# A nanobody against UPF0122 protein GX666_00490

Target, a Bacillota protein or possibly one domain of it: MIKDIVRLNSLYDYYGKLLTENQSRSFYYYYRLDYTLSEIAEEIGISKQGVSENLKRAVKELERFEENLLLKNKSNRIKELIGIIKDDLYEACSDNKDIIILLDEIVEELDA

Starting nanobody: EVQLVESGGGLVQAGGSLRLSCVASGITIRYDLLAWYRQPPGNERDWVATIHLENTVYADSVKGRFTVSRDNAKNTLYLQMNSLEPEDTATYYCWDKKYDIWGQGTLVTVSS

Computed backbone of the complex, before any changes:
Amino acid sequence: MIKDIVRLNSLYDYYGKLLTENQSRSFYYYYRLDYTLSEIAEEIGISKQGVSENLKRAVKELERFEENLLLKNKSNRIKELIGIIKDDLYEACSDNKDIIILLDEIVEELDA
Amino acid sequence: EVQLVESGGGLVQAGGSLRLSCVASGITIRYDLLAWYRQPPGNERDWVATIHLENTVYADSVKGRFTVSRDNAKNTLYLQMNSLEPEDTATYYCWDKKYDIWGQGTLVTVSS
Repeated sequence: MIKDIVRLNSLYDYYGKLLTENQSRSFYYYYRLDYTLSEIAEEIGISKQGVSENLKRAVKELERFEENLLLKNKSNRIKELIGIIKDDLYEACSDNKDIIILLDEIVEELDA
Repeated sequence: EVQLVESGGGLVQAGGSLRLSCVASGITIRYDLLAWYRQPPGNERDWVATIHLENTVYADSVKGRFTVSRDNAKNTLYLQMNSLEPEDTATYYCWDKKYDIWGQGTLVTVSS
């Protein structure tokens, strides 16, 4: 549950502007501001059930956007490669072959 | 100066086609997440289509009829609109997520 909230908020950071206004508002109030369904319903002027449906649709759309656009996955992979480079630099006074290979991987990922 | 400029809008009969262009200056759009939105008269701005690198995703209302593409050499985003319906009447905007900038819009009017 807590990991799912973190994951969903990360997706919202990438794709929130692609949601409809009602989906975006419902998501933001619920997942960012910790409003109850009743509070959101009052705030945006629809039923509690309507808020629940907006949230379900928003989550489904955020997941569809990531499935097709892969911004989060690519960002996480780039961060992973940077971490490997940093660890190698910390350990090394060695030949730079491992660093060159990782740099080539970063460039290839950016060009994809 | 960083700028997005849409063009290609106009009056077209239902069933017709138009191609919209969005020329970027002051930035290179090749690696950016780019989107088309539309604002029907008297309504809020709605997401239409997104392209990032070679990946695309479309709103359900335009899937199969609209195609988003990018010409990196011309630094230009396109929207090919086929089988136009009166409900497609709107001002169309392009958006670059990285810089959070919008064009001024181009009006498309679809007559029945």

Both chains are numbered sequentially, with no antibody numbering scheme. Every structure and outcome here was computed, and none rests on a binding measurement.

The site was mostly helical. The target's Leu18, Phe65, Leu69 and Leu71 offered a hydrophobic surface, met by the binder's CDR1 Leu33, framework Trp47 and CDR2 residues Thr50, His52, Asn55 and Val57. In CDR3, Trp95 lay against target Lys17, Asp100 formed a salt bridge with the same lysine, and Lys97 rested on target Tyr14. Each round applied one or more swaps to the incumbent, the best design up to that point.

## Round 1: N55G

The binder with N55G was expected to bind about as avidly as the starting design, which remained the incumbent. In CDR2, Asn55 had rested on target Leu69, whereas glycine only grazed Asn68 and Leu69. The binder's His52 gained packing and a backbone hydrogen bond with Leu69, and Thr50 reached target Leu18, perhaps offsetting the missing side chain.

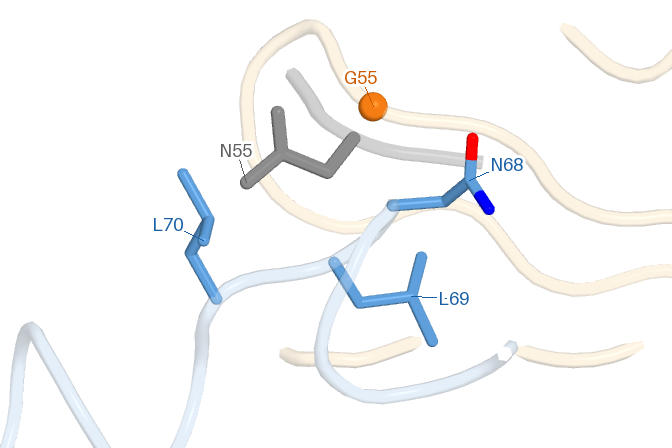
N55G beside target Asn68, Leu69 and Leu70, with the old side chain gray, the new one orange and target residues blue. Throughout, dashed lines are the polar contacts of just the one model drawn; the text follows the consensus of the predictions, so the two can differ.

## Round 2: D100L

In simulations, the D100L variant was predicted to bind far less favorably than the incumbent and was dropped. Asp100 in CDR3 had paired with the positive charge of target Lys17, which leucine cannot do. The variant had no reliable placement on the target, so the lost salt bridge was a plausible cause only.

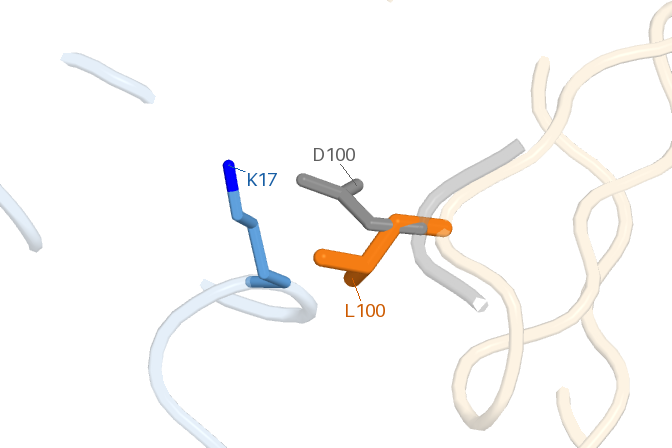
D100L with target Lys17.

## Round 3: N55F/W95L

The prediction for N55F/W95L was much weaker binding, and the incumbent stood. The pair put a bulky ring where the binder's Asn55 had met target Leu69, and removed the broad Trp95 ring that had covered target Lys17. No dependable complex emerged, and either swap could have been responsible.

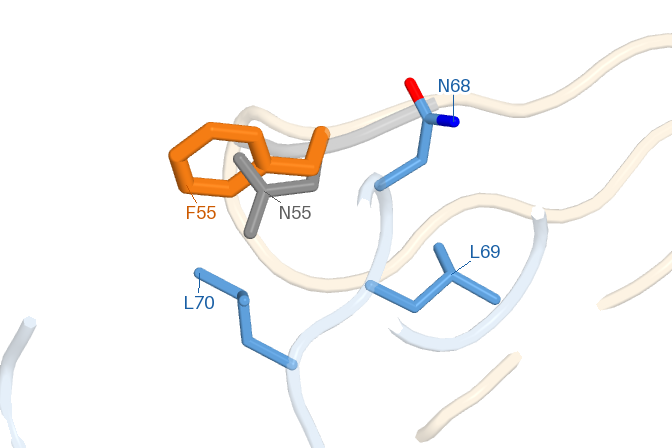
N55F near target Asn68, Leu69 and Leu70, with the variant superimposed on the earlier design's pose.

## Round 4: T50I/Y99G

T50I/Y99G made a stronger predicted binder, which became the incumbent. Thr50 in CDR2 had packed only against target Leu69, while isoleucine also reached Leu18 and Phe65, a good chemical match for that greasy patch. The binder's Trp47 and His52 gained hydrogen bonds to the target backbone, and Leu53 met target Lys74, though Val57 left Phe65. Position 99 in CDR3 had no stable contact before or after. Isoleucine was the more visible explanation, but the round did not separate the swaps.

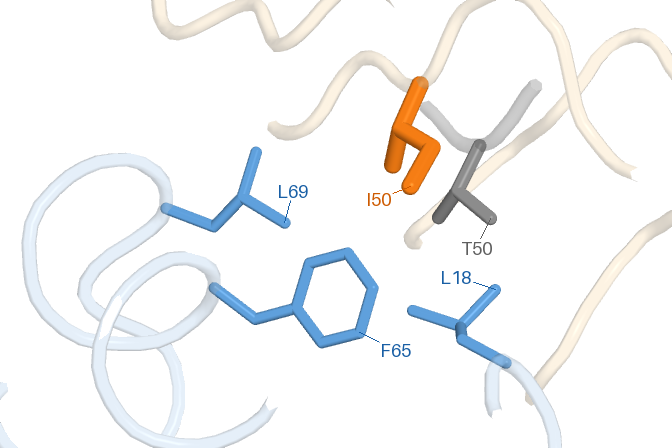
T50I among target Leu18, Phe65 and Leu69.

## Round 5: I50V

With I50V, the binder was expected to bind less avidly, so isoleucine stayed. Valine, one carbon smaller, kept target Leu18 and Leu69 but fell short of Phe65. The binder's Val57 picked up that ring, while Trp95 and Asp100 lost packing on target Leu18 and Lys17, respectively. Filling the patch seemed to take reach as well as hydrophobicity.

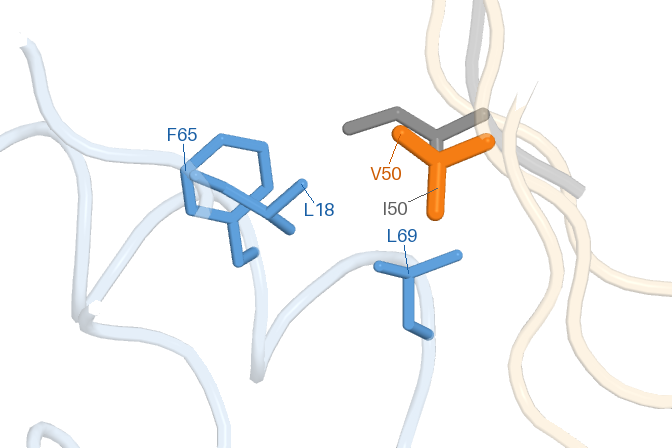
I50V facing target Leu18, Phe65 and Leu69.

## Round 6: L33F

The L33F variant was computed to bind far less favorably and was set aside. Leu33 in CDR1 had nestled against target Tyr15 and Leu71. Phenylalanine is also hydrophobic, but its larger, rigid ring may not have fitted there. Without a trustworthy pose, that remained an inference.

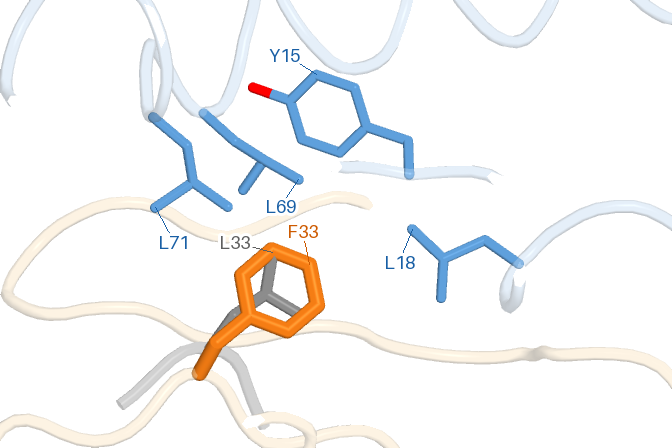
L33F near target Tyr15, Leu18, Leu69 and Leu71.

## Round 7: L53G

L53G was predicted to strengthen binding and joined the incumbent. Leu53 in CDR2 had leaned on target Lys74, and glycine made no lasting contact in its place, so the contacts did not explain the gain. Glycine may have let the loop adopt a more comfortable backbone shape.

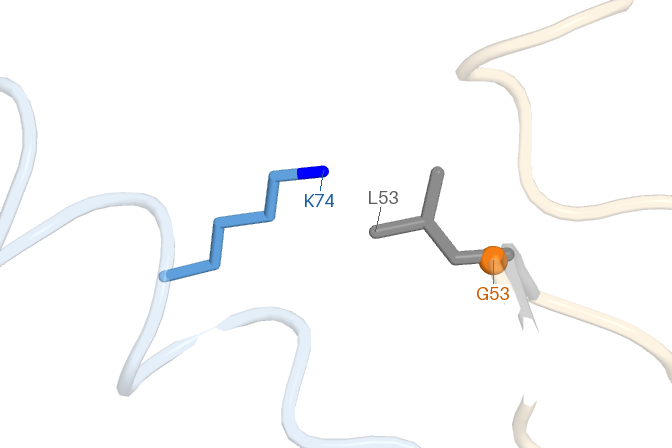
L53G with target Lys74.

## Round 8: D100L

D100L, now on the updated incumbent, gave a weaker predicted binder and was not kept. The aspartate had both packed against target Lys17 and paired with its charge, while leucine merely brushed it. The binder's Leu33 shifted from target Tyr15 to Leu18 and Leu71, and Trp47 and His52 lost their hydrogen bonds to the target backbone, although Tyr37 gained one. Together with round 2, this suggested that the acid helped seat the binder.

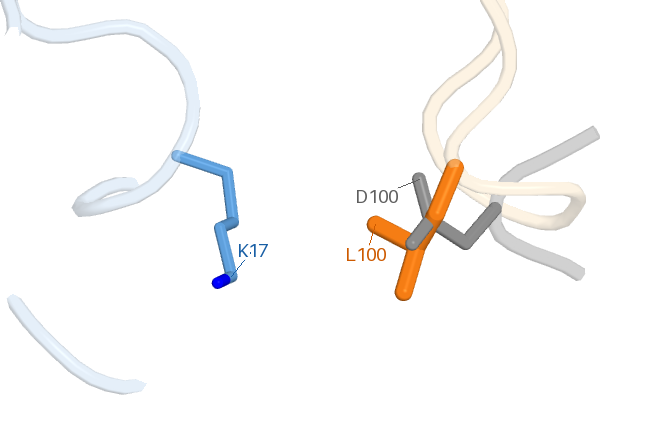
D100L next to target Lys17.

## Round 9: T56Y

The T56Y binder was expected to bind about as avidly as the incumbent, and threonine was retained. Thr56 in CDR2 had only skimmed target Leu69, and the much larger tyrosine did no more than skim Asn68 and Leu69. A salt bridge appeared between binder Asp60 and target Arg64 without evident benefit. Position 56 seemed peripheral.

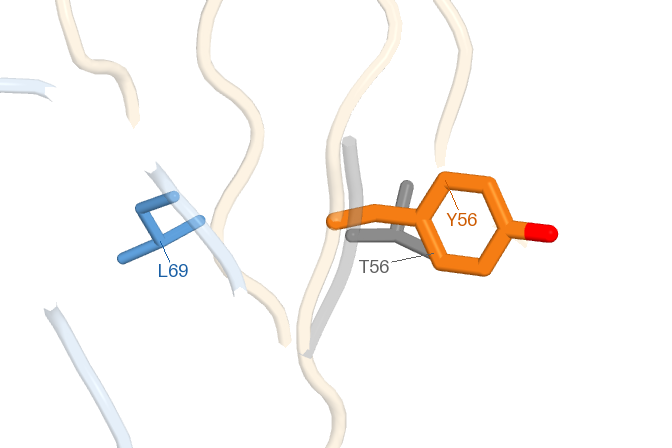
T56Y beside target Leu69.

## Round 10: N55A

In simulations, the N55A variant was predicted to bind less favorably, and the incumbent held. The binder's Asn55 had been in light contact with target Asn68, Leu69 and Leu70. Alanine packed against Leu69, and binder Leu33 gained target Leu71. These contacts did not account for the decline, particularly as glycine had been tolerated here on the starting design.

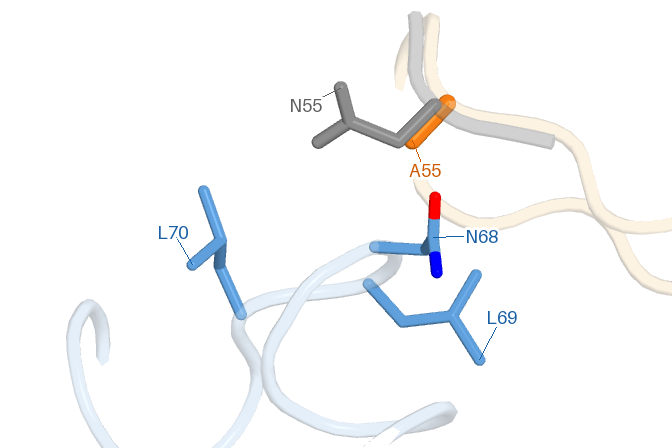
N55A near target Asn68, Leu69 and Leu70.

## Round 11: K97W

K97W left predicted binding about unchanged and was not adopted. Lys97 in CDR3 had hydrogen-bonded to the backbone of target Tyr14 and packed against Tyr14 and Leu71. Tryptophan preserved all of this and added a hydrogen bond from its own backbone to target Lys17. The binder gained the Asp60 bridge to target Arg64, but lost the Asp100 bridge, the Leu33 contact with target Tyr15 and the Trp47 hydrogen bond. Gains and losses apparently balanced.

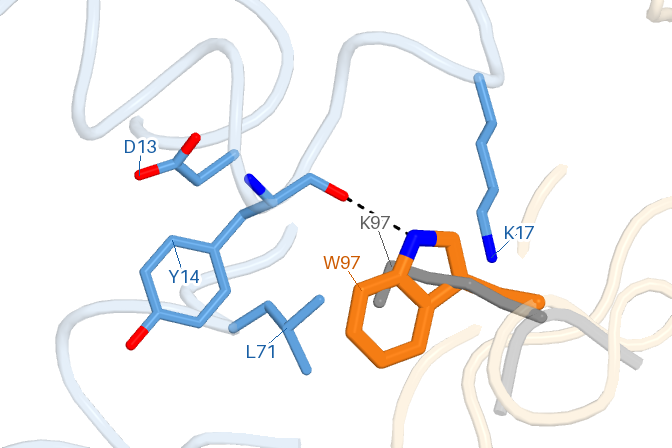
K97W with target Asp13, Tyr14, Lys17 and Leu71.

## Round 12: W95D/K97Y

W95D/K97Y produced a much weaker predicted binder and was discarded. Trp95 had covered target Lys17 and Leu18, and Lys97 had engaged target Tyr14 and Leu71. Aspartate might complement a lysine, but it offers little surface for packing on a leucine. No convincing pose was found, and the loss could not be assigned to either CDR3 swap.

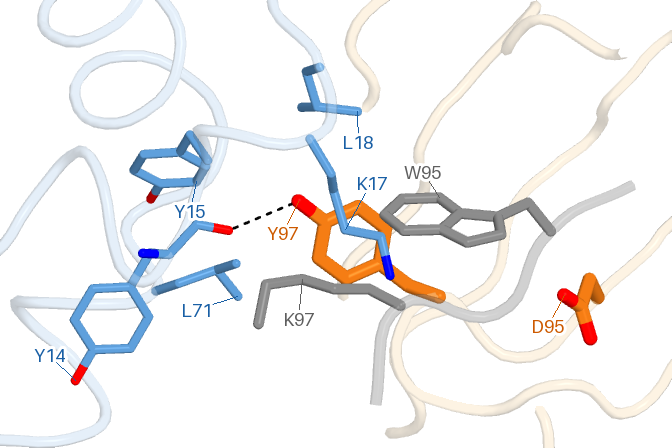
W95D/K97Y near target Tyr14, Tyr15, Lys17, Leu18 and Leu71.

## Round 13: K97R

The binder with K97R was expected to bind more avidly and took over as incumbent. Arginine kept lysine's packing on target Tyr14 and Leu71 and its hydrogen bond to the Tyr14 backbone, then added one to the backbone of Asp13. Its guanidinium group carries several donors, which probably let it serve neighboring carbonyls together. The binder's Leu33 also gained target Leu71, and His52 gained target Lys74.

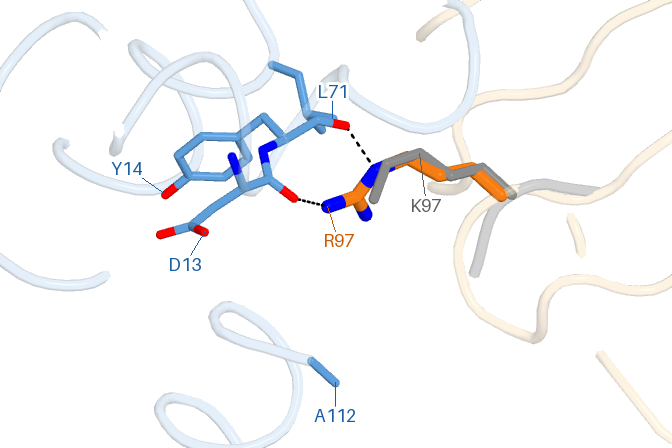
K97R with target Asp13, Tyr14, Leu71 and Ala112.

## Round 14: R97F

The R97F variant was computed to bind less favorably, so arginine stayed. Phenylalanine has no side-chain donor, and it gave up the hydrogen bonds to target Asp13 and Tyr14 along with the packing on Tyr14 and Leu71. It lay instead against target Lys17 and Leu18, bonding to Lys17 through its backbone. The binder's Leu33, His52 and Asp100 also lost packing, which new contacts with target Arg64 apparently did not repay.

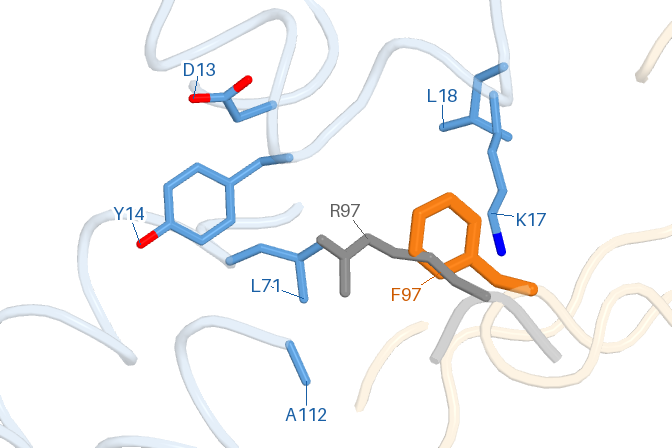
R97F among target Asp13, Tyr14, Lys17, Leu18, Leu71 and Ala112.

## Round 15: R97Y/K98F

R97Y/K98F was predicted to weaken binding and was not carried forward. Tyrosine hydrogen-bonded to the backbone of target Tyr14 and Tyr15 and packed on Tyr14, Lys17 and Leu18, but lacked arginine's hold on Asp13 and Leu71. Next door in CDR3, Phe98 reached target Leu71 at the price of the salt bridge from Lys98 to target Glu109. Either loss may have mattered, as may the packing shed by the binder's Leu33, His52 and Asp100.

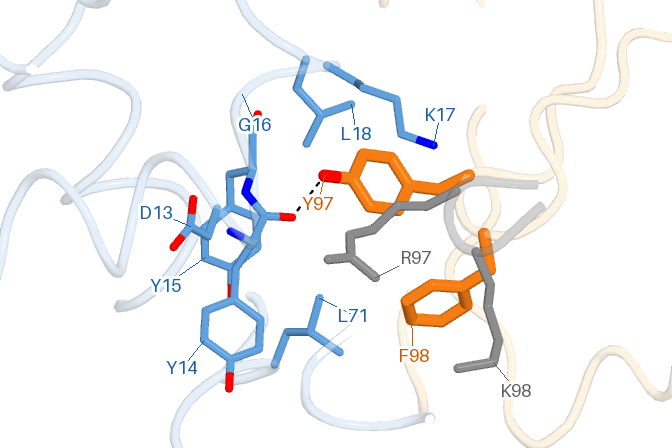
R97Y/K98F with target Asp13, Tyr14, Tyr15, Gly16, Lys17, Leu18 and Leu71.

## Round 16: G53L/D100G

G53L/D100G left a far weaker predicted binder, and the incumbent was unchanged. The restored Leu53 only grazed target Lys74, while Gly100 lost both the packing and the salt bridge with target Lys17. The binder's framework Tyr37 and Glu44 found new hydrogen bonds as Leu33 and His52 lost contacts, suggesting a shifted fit. Earlier rounds had favored both Gly53 and Asp100, so both swaps may have contributed.

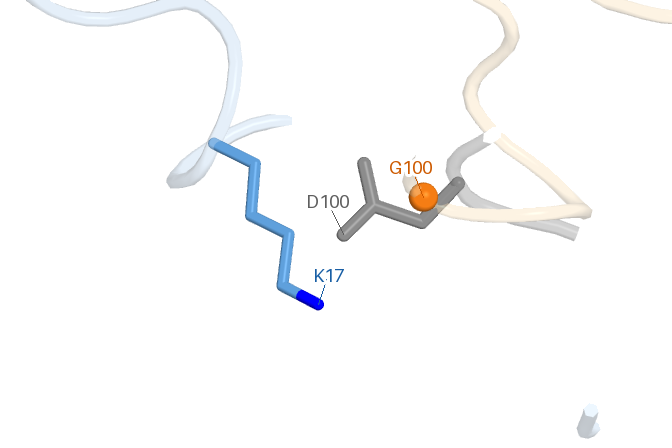
D100G beside target Lys17.

## Round 17: I50L/N55Y

With I50L/N55Y, the binder was expected to bind less avidly, and neither swap was kept. Leu50 met the same target residues as isoleucine, namely Leu18, Phe65 and Leu69. Tyr55 kept asparagine's contact with Leu69 and extended to target Leu70. The binder's Leu33 and Tyr37 gained contacts too. Nothing in these contacts explained the decline or showed which swap caused it.

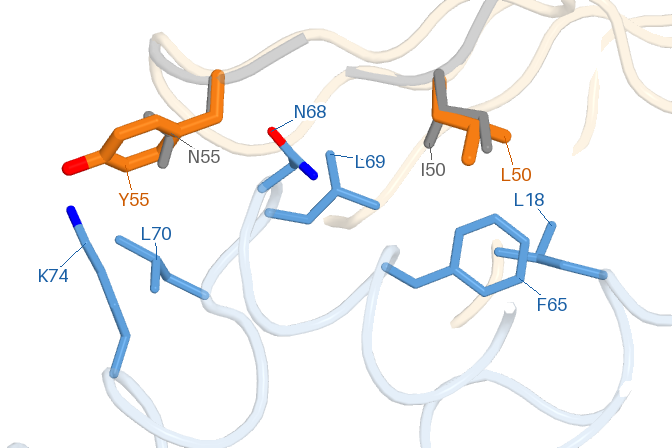
I50L/N55Y near target Leu18, Phe65, Asn68, Leu69, Leu70 and Lys74.

## Round 18: R97I

In simulations, the R97I variant was predicted to bind far less favorably and was dropped. Like phenylalanine, isoleucine abandoned target Asp13, Tyr14 and Leu71 for Lys17 and Leu18. The binder also lost the Lys98 bridge to target Glu109, Trp95's packing on Leu18 and Leu33's on Tyr15. A short, branched side chain with no donor seemed unable to hold this part of CDR3 in place.

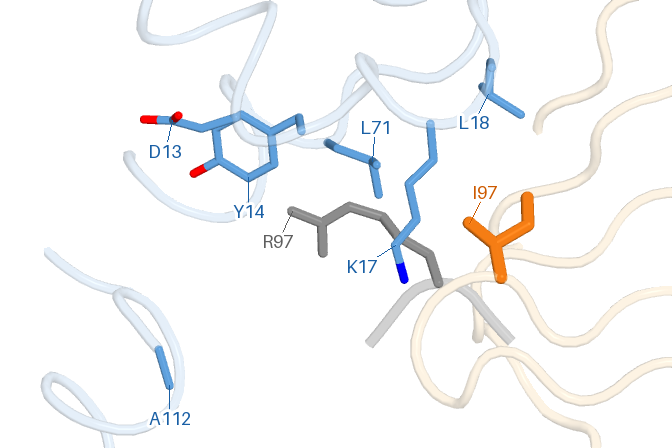
R97I among target Asp13, Tyr14, Lys17, Leu18, Leu71 and Ala112.

## Round 19: I50A

The prediction for I50A was weaker binding, so isoleucine remained. Alanine kept target Leu69 but reached neither Leu18 nor Phe65. As with valine, the binder's Trp95 and Asp100 lost packing. Its framework Glu44 also came near the like charge of target Glu21. New polar contacts from binder Tyr37 and Asp60 apparently could not make up for an underfilled patch.

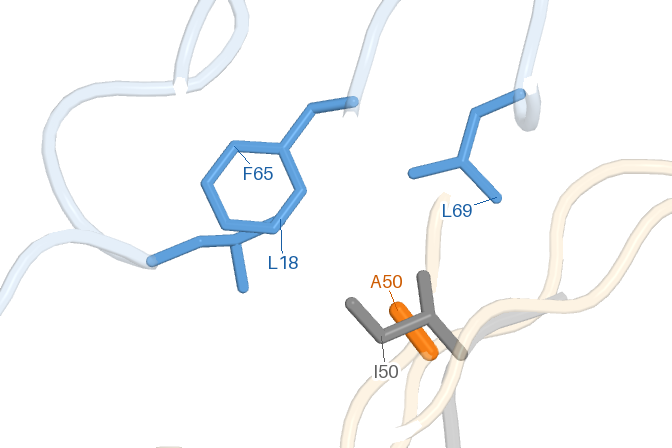
I50A facing target Leu18, Phe65 and Leu69.

## The final design

The best design came from round 13 and carried T50I/L53G/K97R/Y99G. It was predicted to bind far better than the starting nanobody, with moderate confidence in the modelled interface.

Final sequence: EVQLVESGGGLVQAGGSLRLSCVASGITIRYDLLAWYRQPPGNERDWVAIIHGENTVYADSVKGRFTVSRDNAKNTLYLQMNSLEPEDTATYYCWDRKGDIWGQGTLVTVSS

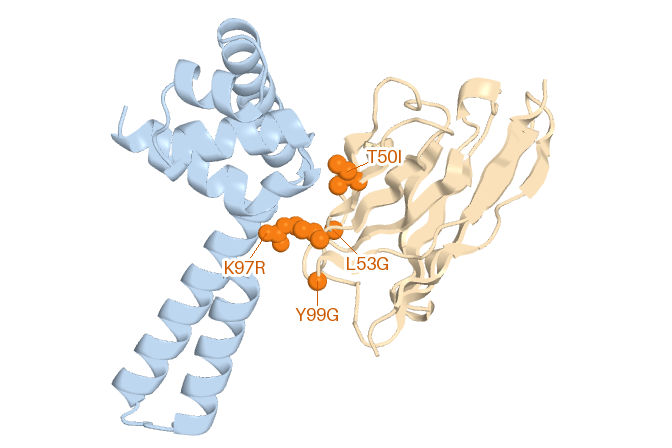
The whole final complex, with the target pale blue, the binder pale orange and side chains that differ from the start as orange spheres.

## What this target wants

The predictions favored a well-filled hydrophobic center. Binder Ile50 spanned target Leu18, Phe65 and Leu69, flanked by Trp47 and Val57, and both valine and alanine fell short. Leucine suited binder position 33, against target Tyr15 and Leu71, where phenylalanine was strongly disfavored. Trp95, over target Lys17 and Leu18, looked worth keeping, although it was only ever replaced alongside another swap.

In CDR3, the predictions favored a long hydrogen-bond donor at position 97. Arginine did best, reaching the backbone of target Asp13 and Tyr14. Tryptophan matched lysine, while phenylalanine and especially isoleucine were ones to avoid. Position 100 preferred aspartate opposite target Lys17, and every variant that replaced it fared worse. Lys98 paired with target Glu109, but neither its contribution nor that of Gly99 was isolated.

Along CDR2, the predictions favored glycine over leucine at 53, gave no reason to replace Asn55 and were indifferent to tyrosine at 56. Extra contacts alone were a poor guide: the bridge from binder Asp60 to target Arg64 appeared only in variants that tied or lost.